Nanobody design against methylmalonyl-CoA epimerase

The surface this nanobody covers on methylmalonyl-CoA epimerase is a stretch of strands bordered by helices and loops, where aliphatic and aromatic side chains lie among charged ones. All structures and binding effects described here are computed, and none of these nanobodies has been made or assayed.

The target sequence: MDTCIHHIAIAVHDLDAALTFYRDVLGLEVVERRAVPEEGVEIAFLPVGEGKIELLQPLSEEGGVARFLEKRGEGMHHVCLRVSDIEAAMERLRAAGARLLSEEPQVGARGTRYAFIHPKSAHGVLLELYEVAE

The starting nanobody: QWQLVESGGGLVQAGGSLRLSCTASGFTSGNYLIGWYRQTAGNEREWVAFIYRGGGTDYADSVKGRFTISRDNAKNTVYLQMNSLKPEDTAVYYCAAHVYGRYFFDEYWGQGTPVTVSS

This is the structural model for those sequences.
């Protein structure tokens, strides 16, 4: 199975403030920055090797990232792994006793298929699978 | 905001049956699943069963064949039918909603309903 880190997501209060560290101090390049109003977030992707850091800022006091920040403060939100065949990956995980949050892959706005694994199955990490075909 | 209220717990003799209910309200939208958990004093909550939004179900090995999770969407209610009860099933039973999306994972819990299975 050809599995790589797609991204590590980090929740922050203010993207511009976070970029003073990640872009200006660490020297990482921002390759994408955009609002995702349907998910209530603004995101920025910064490549690191073959993977990315994804910074997440809430667009309002409502929504999941805002709730994360209120409970946990700034920090790591989830880890996303890319897989070439998400249905095969989910089948393997289910057969091994992992708790999936959905029966089938979900489909994102751009058509990308994804799925989440319950954090208790991944030692406290919210784990996401993204399907990236070769 | 999700709110969950369990009911149906009580005292029952071994071999008997109980049906627990979990009424959910305050749905905002998105993807979710509903689960039952149980807890004895001094221990972590033990997963019992899931029902997915699409109707599929999963069970812990300790309850397979004895417990059945089901849902009435018109009433926003999830049931746990517990048959062939054993003293080991004595616990406080909790209903939980696992609400998830691209950028969030939230858990909402009811207050719990106690179940005592006497020998």
């Amino acid at each position: 199975m050809d599995t790589c880190i797609h991204h590590i997501a980090i929740a922050v209060h203010d993207l511009d403030a976070a970029l003073t560290f990640y872009r200006d101090v660490l020297g990482l390049e921002v390759v994408e920055r955009r609002a995702v109003p349907e998910e209530g977030v603004e995101i920025a992707f910064l490549p690191v090797g073959e993977g990315k850091i994804e910074l997440l800022q809430p667009l309002s006091e409502e929504g999941g990232v805002a709730r994360f920040l209120e409970k946990r403060g700034e920090g790591m939100h989830h880890v996303c792994l890319r897989v070439s065949d998400i249905e095969a990956a989910m089948e393997r995980l289910r057969a091994a006793g992992a708790r999936l949050l959905s029966e089938e892959p979900q489909v994102g706005a751009r058509g990308t298929r994804y799925a989440f694994i319950h954090p208790k199955s991944a030692h406290g990490v919210l784990l996401e699978l993204y399907e990236v075909a070769e | 905001q999700w709110q969950l209220v369990e009911s149906g717990g009580g005292l029952v003799q071994a071999g008997g049956s109980l049906r627990l209910s979990c009424t959910a309200s305050g749905f905002t939208s998105g993807n979710y699943l509903i689960g039952w958990y149980r807890q004895t004093a001094g221990n972590e909550r033990e997963w019992v069963a899931f029902i997915y939004r699409g109707g599929g179900t999963d069970y812990a090995d300790s309850v397979k064949g004895r417990f059945t999770i089901s849902r009435d969407n018109a009433k926003n209610t999830v049931y746990l039918q517990m048959n062939s009860l054993k003293p080991e099933d004595t616990a406080v039973y909790y209903c939980a909603a696992h609400v998830y999306g691209r950028y969030f994972f939230d858990e909402y819990w009811g207050q719990g309903t106690p179940v005592t299975v006497s020998s």

Residues are numbered sequentially along each chain, without an antibody numbering scheme. Each candidate is compared with the parent, the best design so far, and its mutations are dropped unless it becomes the new parent.

1. What does N31D do in CDR1, where the binder's Asn31 grazes the target's Gln106? Predicted binding is essentially unchanged. The aspartate hydrogen-bonds to Gln106, but that bond may be worth little more than the bonds to water it replaces.

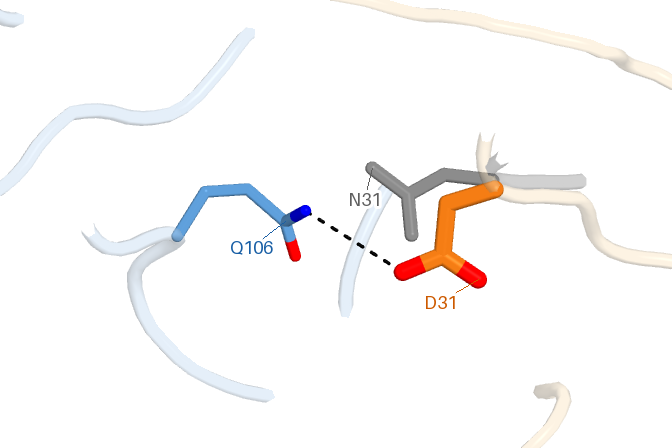
N31D beside the target's Gln106, with the old side chain gray, the new one orange and target residues blue. The close-ups each come from a single predicted structure, whose polar contacts are dashed; the text goes by what most predictions agree on, which may be fewer bonds.

2. The binder's Leu33, also in CDR1, rests against the target's Leu101, so what follows from L33F? The mutation is predicted to destabilize the complex severely. No reliable pose emerges, and a plausible reading is that the ring is too bulky for the space leucine fills.

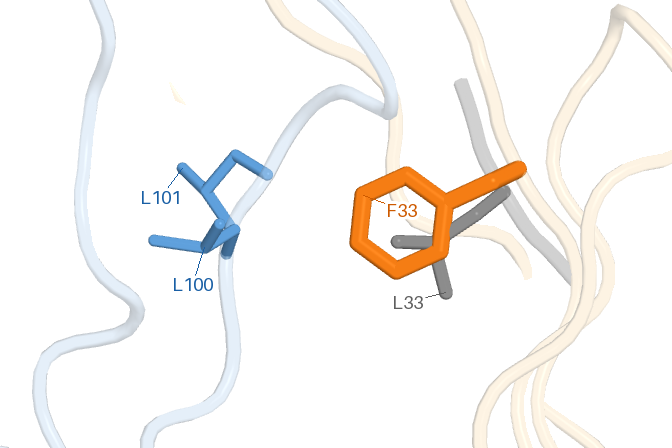
L33F with the target's Leu100 and Leu101.

3. How does F105W fare in CDR3, where the binder's Phe105 nestles among the target's Leu101, His118, Pro119 and Leu126? It is predicted to impair binding. The binder's placement becomes uncertain, perhaps because the larger indole overfills this mostly nonpolar patch.

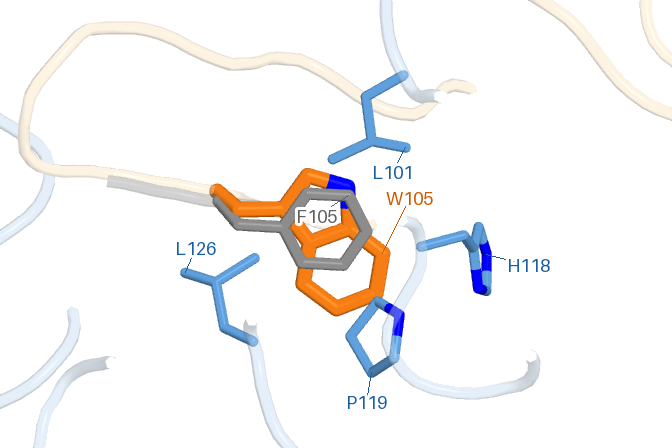
F105W among the target's Leu101, His118, Pro119 and Leu126.

4. What about R53S with G54D in CDR2, where the binder's Arg53 has no lasting target contact and its Gly54 brushes the target's Glu103? Together they are predicted to destabilize the complex. The serine finds no steady partner either, while the aspartate brings negative charge near Glu103, suggesting repulsion. The binder's Gly56 loses its backbone hydrogen bond to that glutamate, and its Arg102 leaves the target's Tyr114.

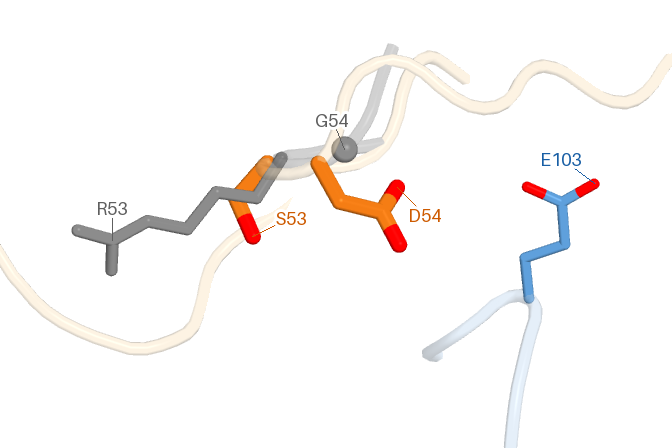
R53S and G54D with the target's Glu103.

5. Suppose G54Y replaces that same glycine by the target's Glu103, while H98R replaces a CDR3 histidine lying against the target's His118: what then? Binding is predicted to be greatly impaired. Without a dependable pose, contacts cannot say which mutation is responsible.

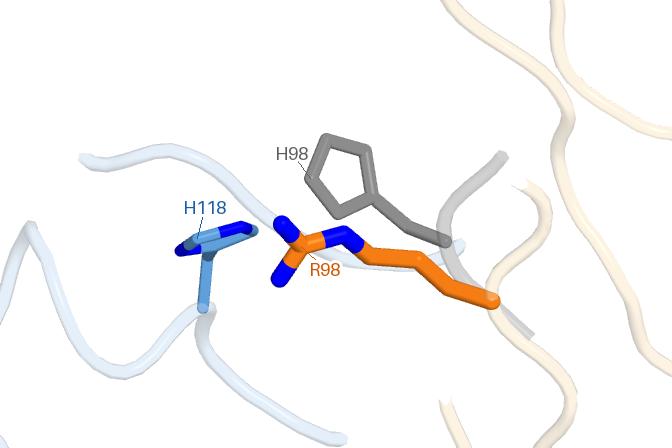
H98R beside the target's His118.

6. What happens when F105N puts a small amide in place of the ring touching the target's Leu101, His118, Pro119 and Leu126? The complex is predicted to be destabilized, and its geometry is left in doubt. Taken with the tryptophan result, this suggests that the patch needs a nonpolar side chain of about phenylalanine's size.

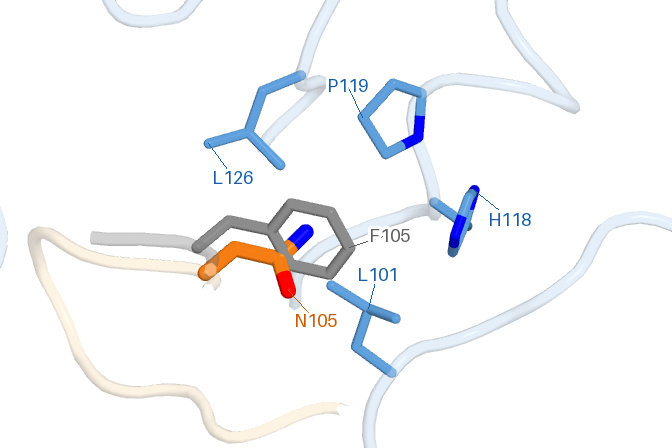
F105N among the target's Leu101, His118, Pro119 and Leu126.

7. The binder's Tyr100 leans on the target's Leu101 and hydrogen-bonds to its backbone, while the binder's Gly101 skims the target's Phe116. What comes of Y100H with G101P? The pair is predicted to impair binding, and no trustworthy pose results. Histidine may cover the leucine less well, or proline may distort CDR3, but the effects cannot be separated.

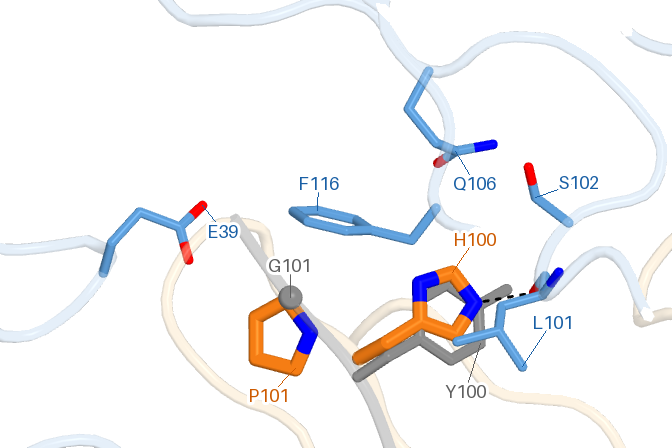
Y100H and G101P with target residues including Leu101 and Phe116.

8. How does F50E play out in CDR2, where the binder's Phe50 lies against the target's Arg99? Predicted stability stays about level. The glutamate forms a salt bridge with Arg99, and the binder's Tyr37 hydrogen-bonds to it too. Losses may offset these gains: the binder's Asp58 gives up a salt bridge to the target's Arg94, and its Glu107 a hydrogen bond to the target's His118.

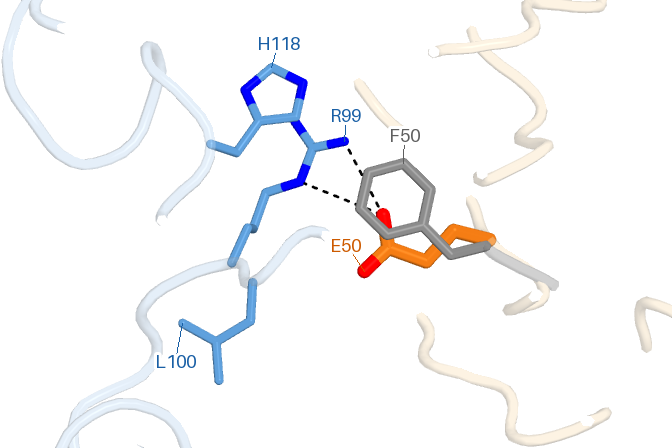
F50E with the target's Arg99, Leu100 and His118.

9. And if F50L and F104L put leucines in place of the rings touching the target's Arg99 and Gly64, respectively? Little change in binding is predicted. The binder's Leu50 hardly reaches Arg99, while its Leu104 still meets Gly64. Among other shifts, the binder again gains its Tyr37 bond and loses its Asp58 bridge. Neither ring appears essential.

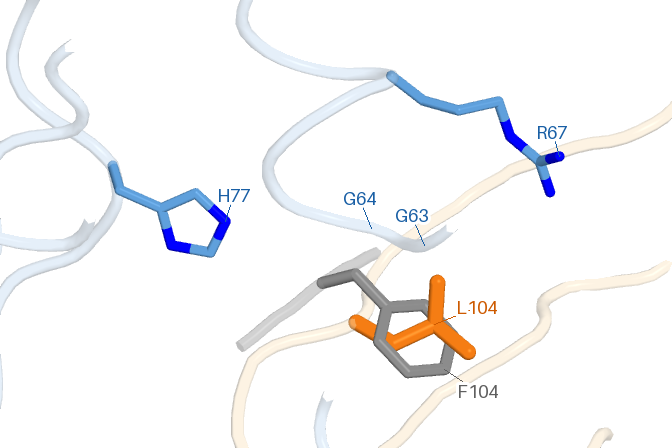
F104L with the target's Gly63, Gly64, Arg67 and His77.

10. Does N31Q, lengthening the binder's amide at the edge of the target's Gln106, make a difference? No appreciable one is predicted. The glutamine makes only the same glancing contact, and with aspartate also neutral, this position seems tolerant.

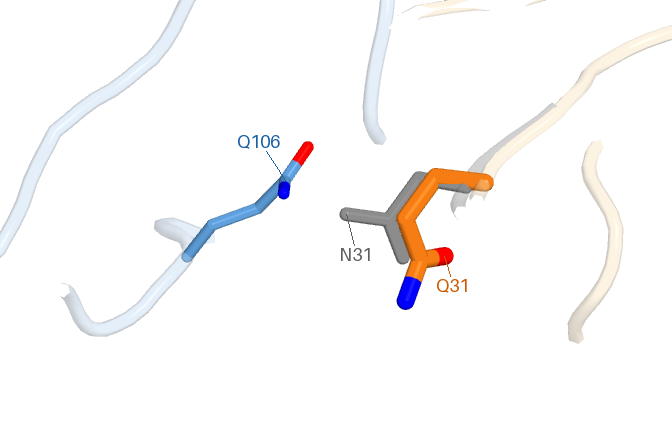
N31Q beside the target's Gln106.

11. What does F104Q do to a binder whose Phe104 sits on the target's helical Gly64? It is predicted to stabilize the complex, and this candidate becomes the parent. Glutamine keeps the Gly64 contact. The binder's Arg102 now reaches the target's Phe116, and its Tyr103 trades a backbone hydrogen bond with the target's His77 for one with the backbone of the target's Val65. A flexible polar side chain may let CDR3 settle better against the helix.

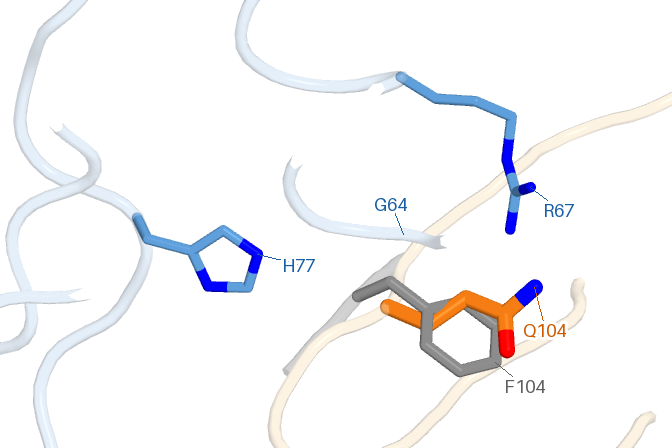
F104Q with the target's Gly64, Arg67 and His77.

12. The binder's Tyr100 touches and hydrogen-bonds to the target's Leu101, while its Arg102 lies against the target's Tyr114, Phe116 and Tyr130 and forms a salt bridge with Glu128. What do Y100F and R102E do together? They are predicted to improve binding, and both pass into the new parent. The binder's Phe100 loses the hydrogen bond but spans the target's Leu101 and Phe116. Its Glu102 contacts both target tyrosines, hydrogen-bonds to Tyr130 and makes backbone hydrogen bonds to the target's Glu39 and Tyr114. Its framework Glu44 also pairs with the target's Lys120. These gains apparently outweigh the like charge of Glu39 and some contacts lost elsewhere.

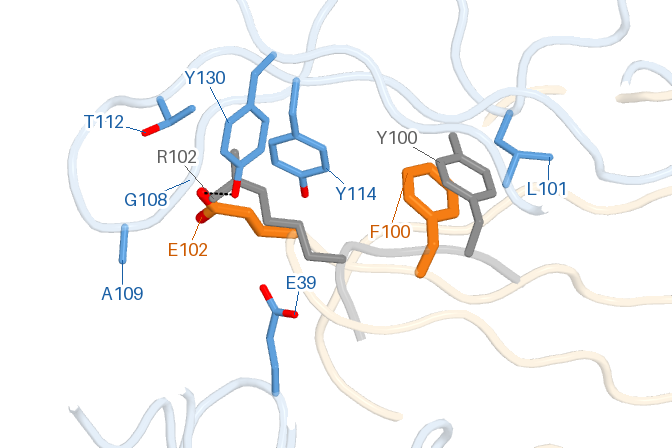
Y100F and R102E with target residues including Glu39, Leu101, Tyr114 and Tyr130.

13. What of F50N with Y103F, when the binder's Phe50 covers the target's Arg99 and its Tyr103 hydrogen-bonds to the target's Arg34 amid Val36, Glu39, Val41, Ile43, Glu54 and Leu56? The prediction is a stabilized complex, so both are carried forward. The binder's Phe103 keeps the ring's packing without the Arg34 bond, suggesting that the hydroxyl is dispensable. Its Asn50 scarcely meets Arg99, perhaps leaving room for its Tyr37, which now bonds there. Neither mutation can claim the gain alone.

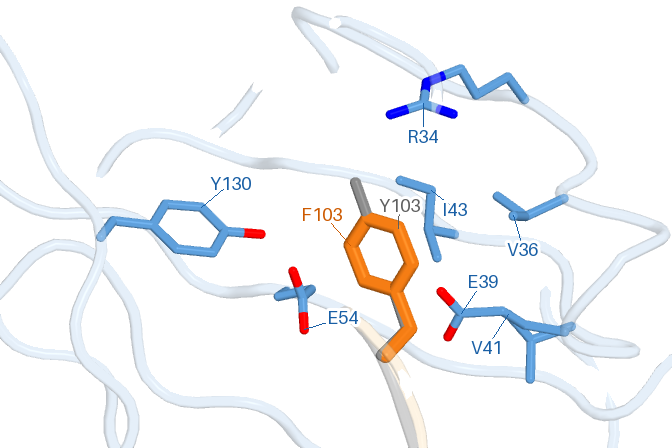
Y103F with target residues including Arg34, Val36, Val41 and Ile43.

14. The binder's Tyr52 in CDR2 lies along the target's Leu101, Ser102 and Glu103; where does Y52K lead? It is predicted to impair binding. Lysine keeps those neighbours, adds the target's Leu100 and forms a salt bridge with Glu103, while the binder's Glu44 loses its bridge to the target's Lys120. An ion pair here probably cannot replace a broad, rigid ring.

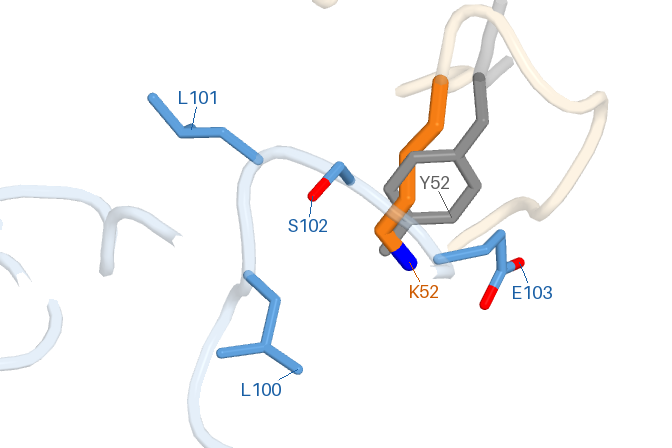
Y52K along the target's Leu100, Leu101, Ser102 and Glu103.

15. What if N50F and E102R restore the starting residues, replacing the asparagine near the target's Arg99 and the glutamate bonded to the target's Glu39, Tyr114 and Tyr130? A large destabilization is predicted. Phenylalanine returns to Arg99, and arginine rests on the target's Phe116 and Tyr130. The binder's Tyr37 loses its bond, and its Phe103 loses both packing with the target's Val36 and a backbone bond to Glu39. Contacts gained elsewhere seemingly fail to compensate.

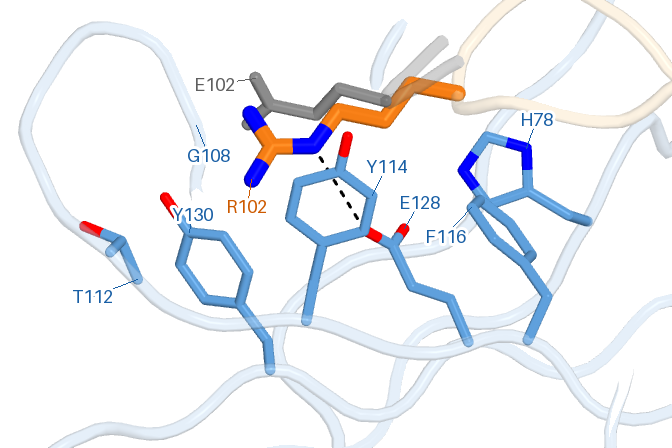
E102R with target residues including Tyr114, Phe116 and Tyr130.

16. How does E102R fare alone, replacing that same partner of the target's Glu39, Tyr114 and Tyr130? It is predicted to impair binding, though less than the pair. Arginine forms salt bridges with the target's Glu54 and Glu128, yet the binder's Phe103 loses contacts with the target's Val36, Glu39 and Glu54. Glutamate therefore seems to help seat the neighbouring ring. The comparison also implies that N50F adds harm, at least alongside arginine.

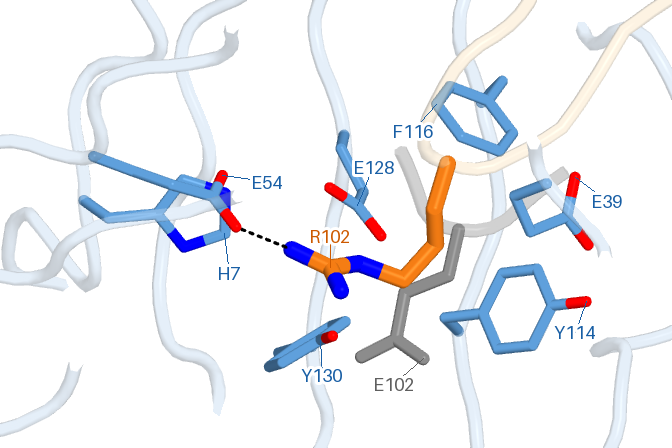
E102R with target residues including Glu39, Glu54 and Glu128.

17. What results from Y52N with F100I, given that the binder's Tyr52 lines the target's loop from Leu101 to Glu103 and its Phe100 touches the target's Leu101 and Phe116? The candidate is predicted to destabilize the complex sharply. Asparagine keeps only a faint touch on Glu103, and isoleucine holds Leu101 without Phe116. Lost aromatic packing is the likely cause, though each mutation's share is unknown.

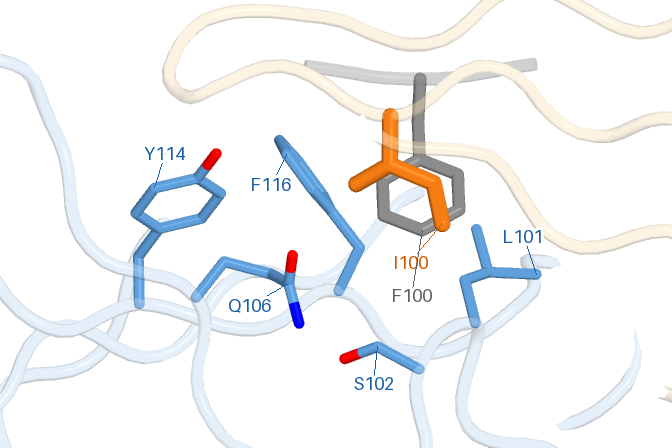
F100I with target residues including Leu101 and Phe116.

18. The binder's Gly101 lightly meets the target's Glu39, Tyr114 and Phe116, and its Tyr108 rests on the target's Arg67. How do G101E and Y108R turn out? They are predicted to impair binding heavily, and the binder cannot be placed with confidence. Each may bring like charges together, and glutamate may not fit where glycine does, but these remain guesses.

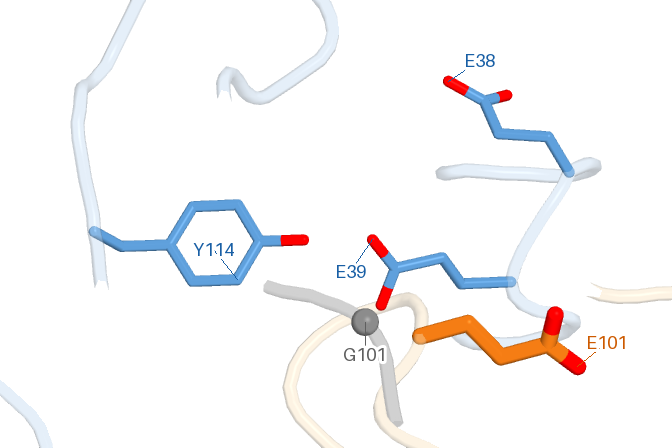
G101E laid onto the parent's pose, with the target's Glu38, Glu39 and Tyr114.

The best design overall is candidate 13, which carries F50N, Y100F, R102E, Y103F and F104Q. It is predicted to bind far better than the starting nanobody, and its interface is modelled with confidence.

Its sequence: QWQLVESGGGLVQAGGSLRLSCTASGFTSGNYLIGWYRQTAGNEREWVANIYRGGGTDYADSVKGRFTISRDNAKNTVYLQMNSLKPEDTAVYYCAAHVFGEFQFDEYWGQGTPVTVSS

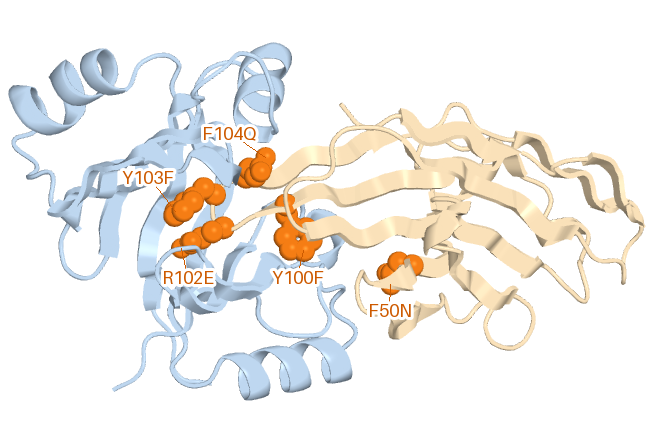
The final complex, with the target pale blue, the binder pale orange and side chains that differ from the start as orange spheres.

What, then, does this target want? The predictions favor nonpolar packing around the target's Leu101, supplied by the binder's Leu33, Tyr52, Phe100 and Phe105, and a ring at binder position 103 against the target's Val36, Val41, Ile43 and Leu56. Flanking that ring, they favor glutamate at 102, hydrogen-bonded to the target's tyrosines, and glutamine at 104 beside the target's Gly64. A small polar residue suits binder position 50 in the final combination, while position 31 is permissive.

The predictions argue against enlarging the binder's Leu33, making its Phe105 larger or small and polar, or giving up its ring at 52. Replacing binder glycines 54 and 101 or the ring at 100 also looks risky, though that evidence comes only from paired mutations. A new salt bridge is no guarantee on this surface: those introduced at binder positions 50, 52 and 102 bring no predicted gain in binding.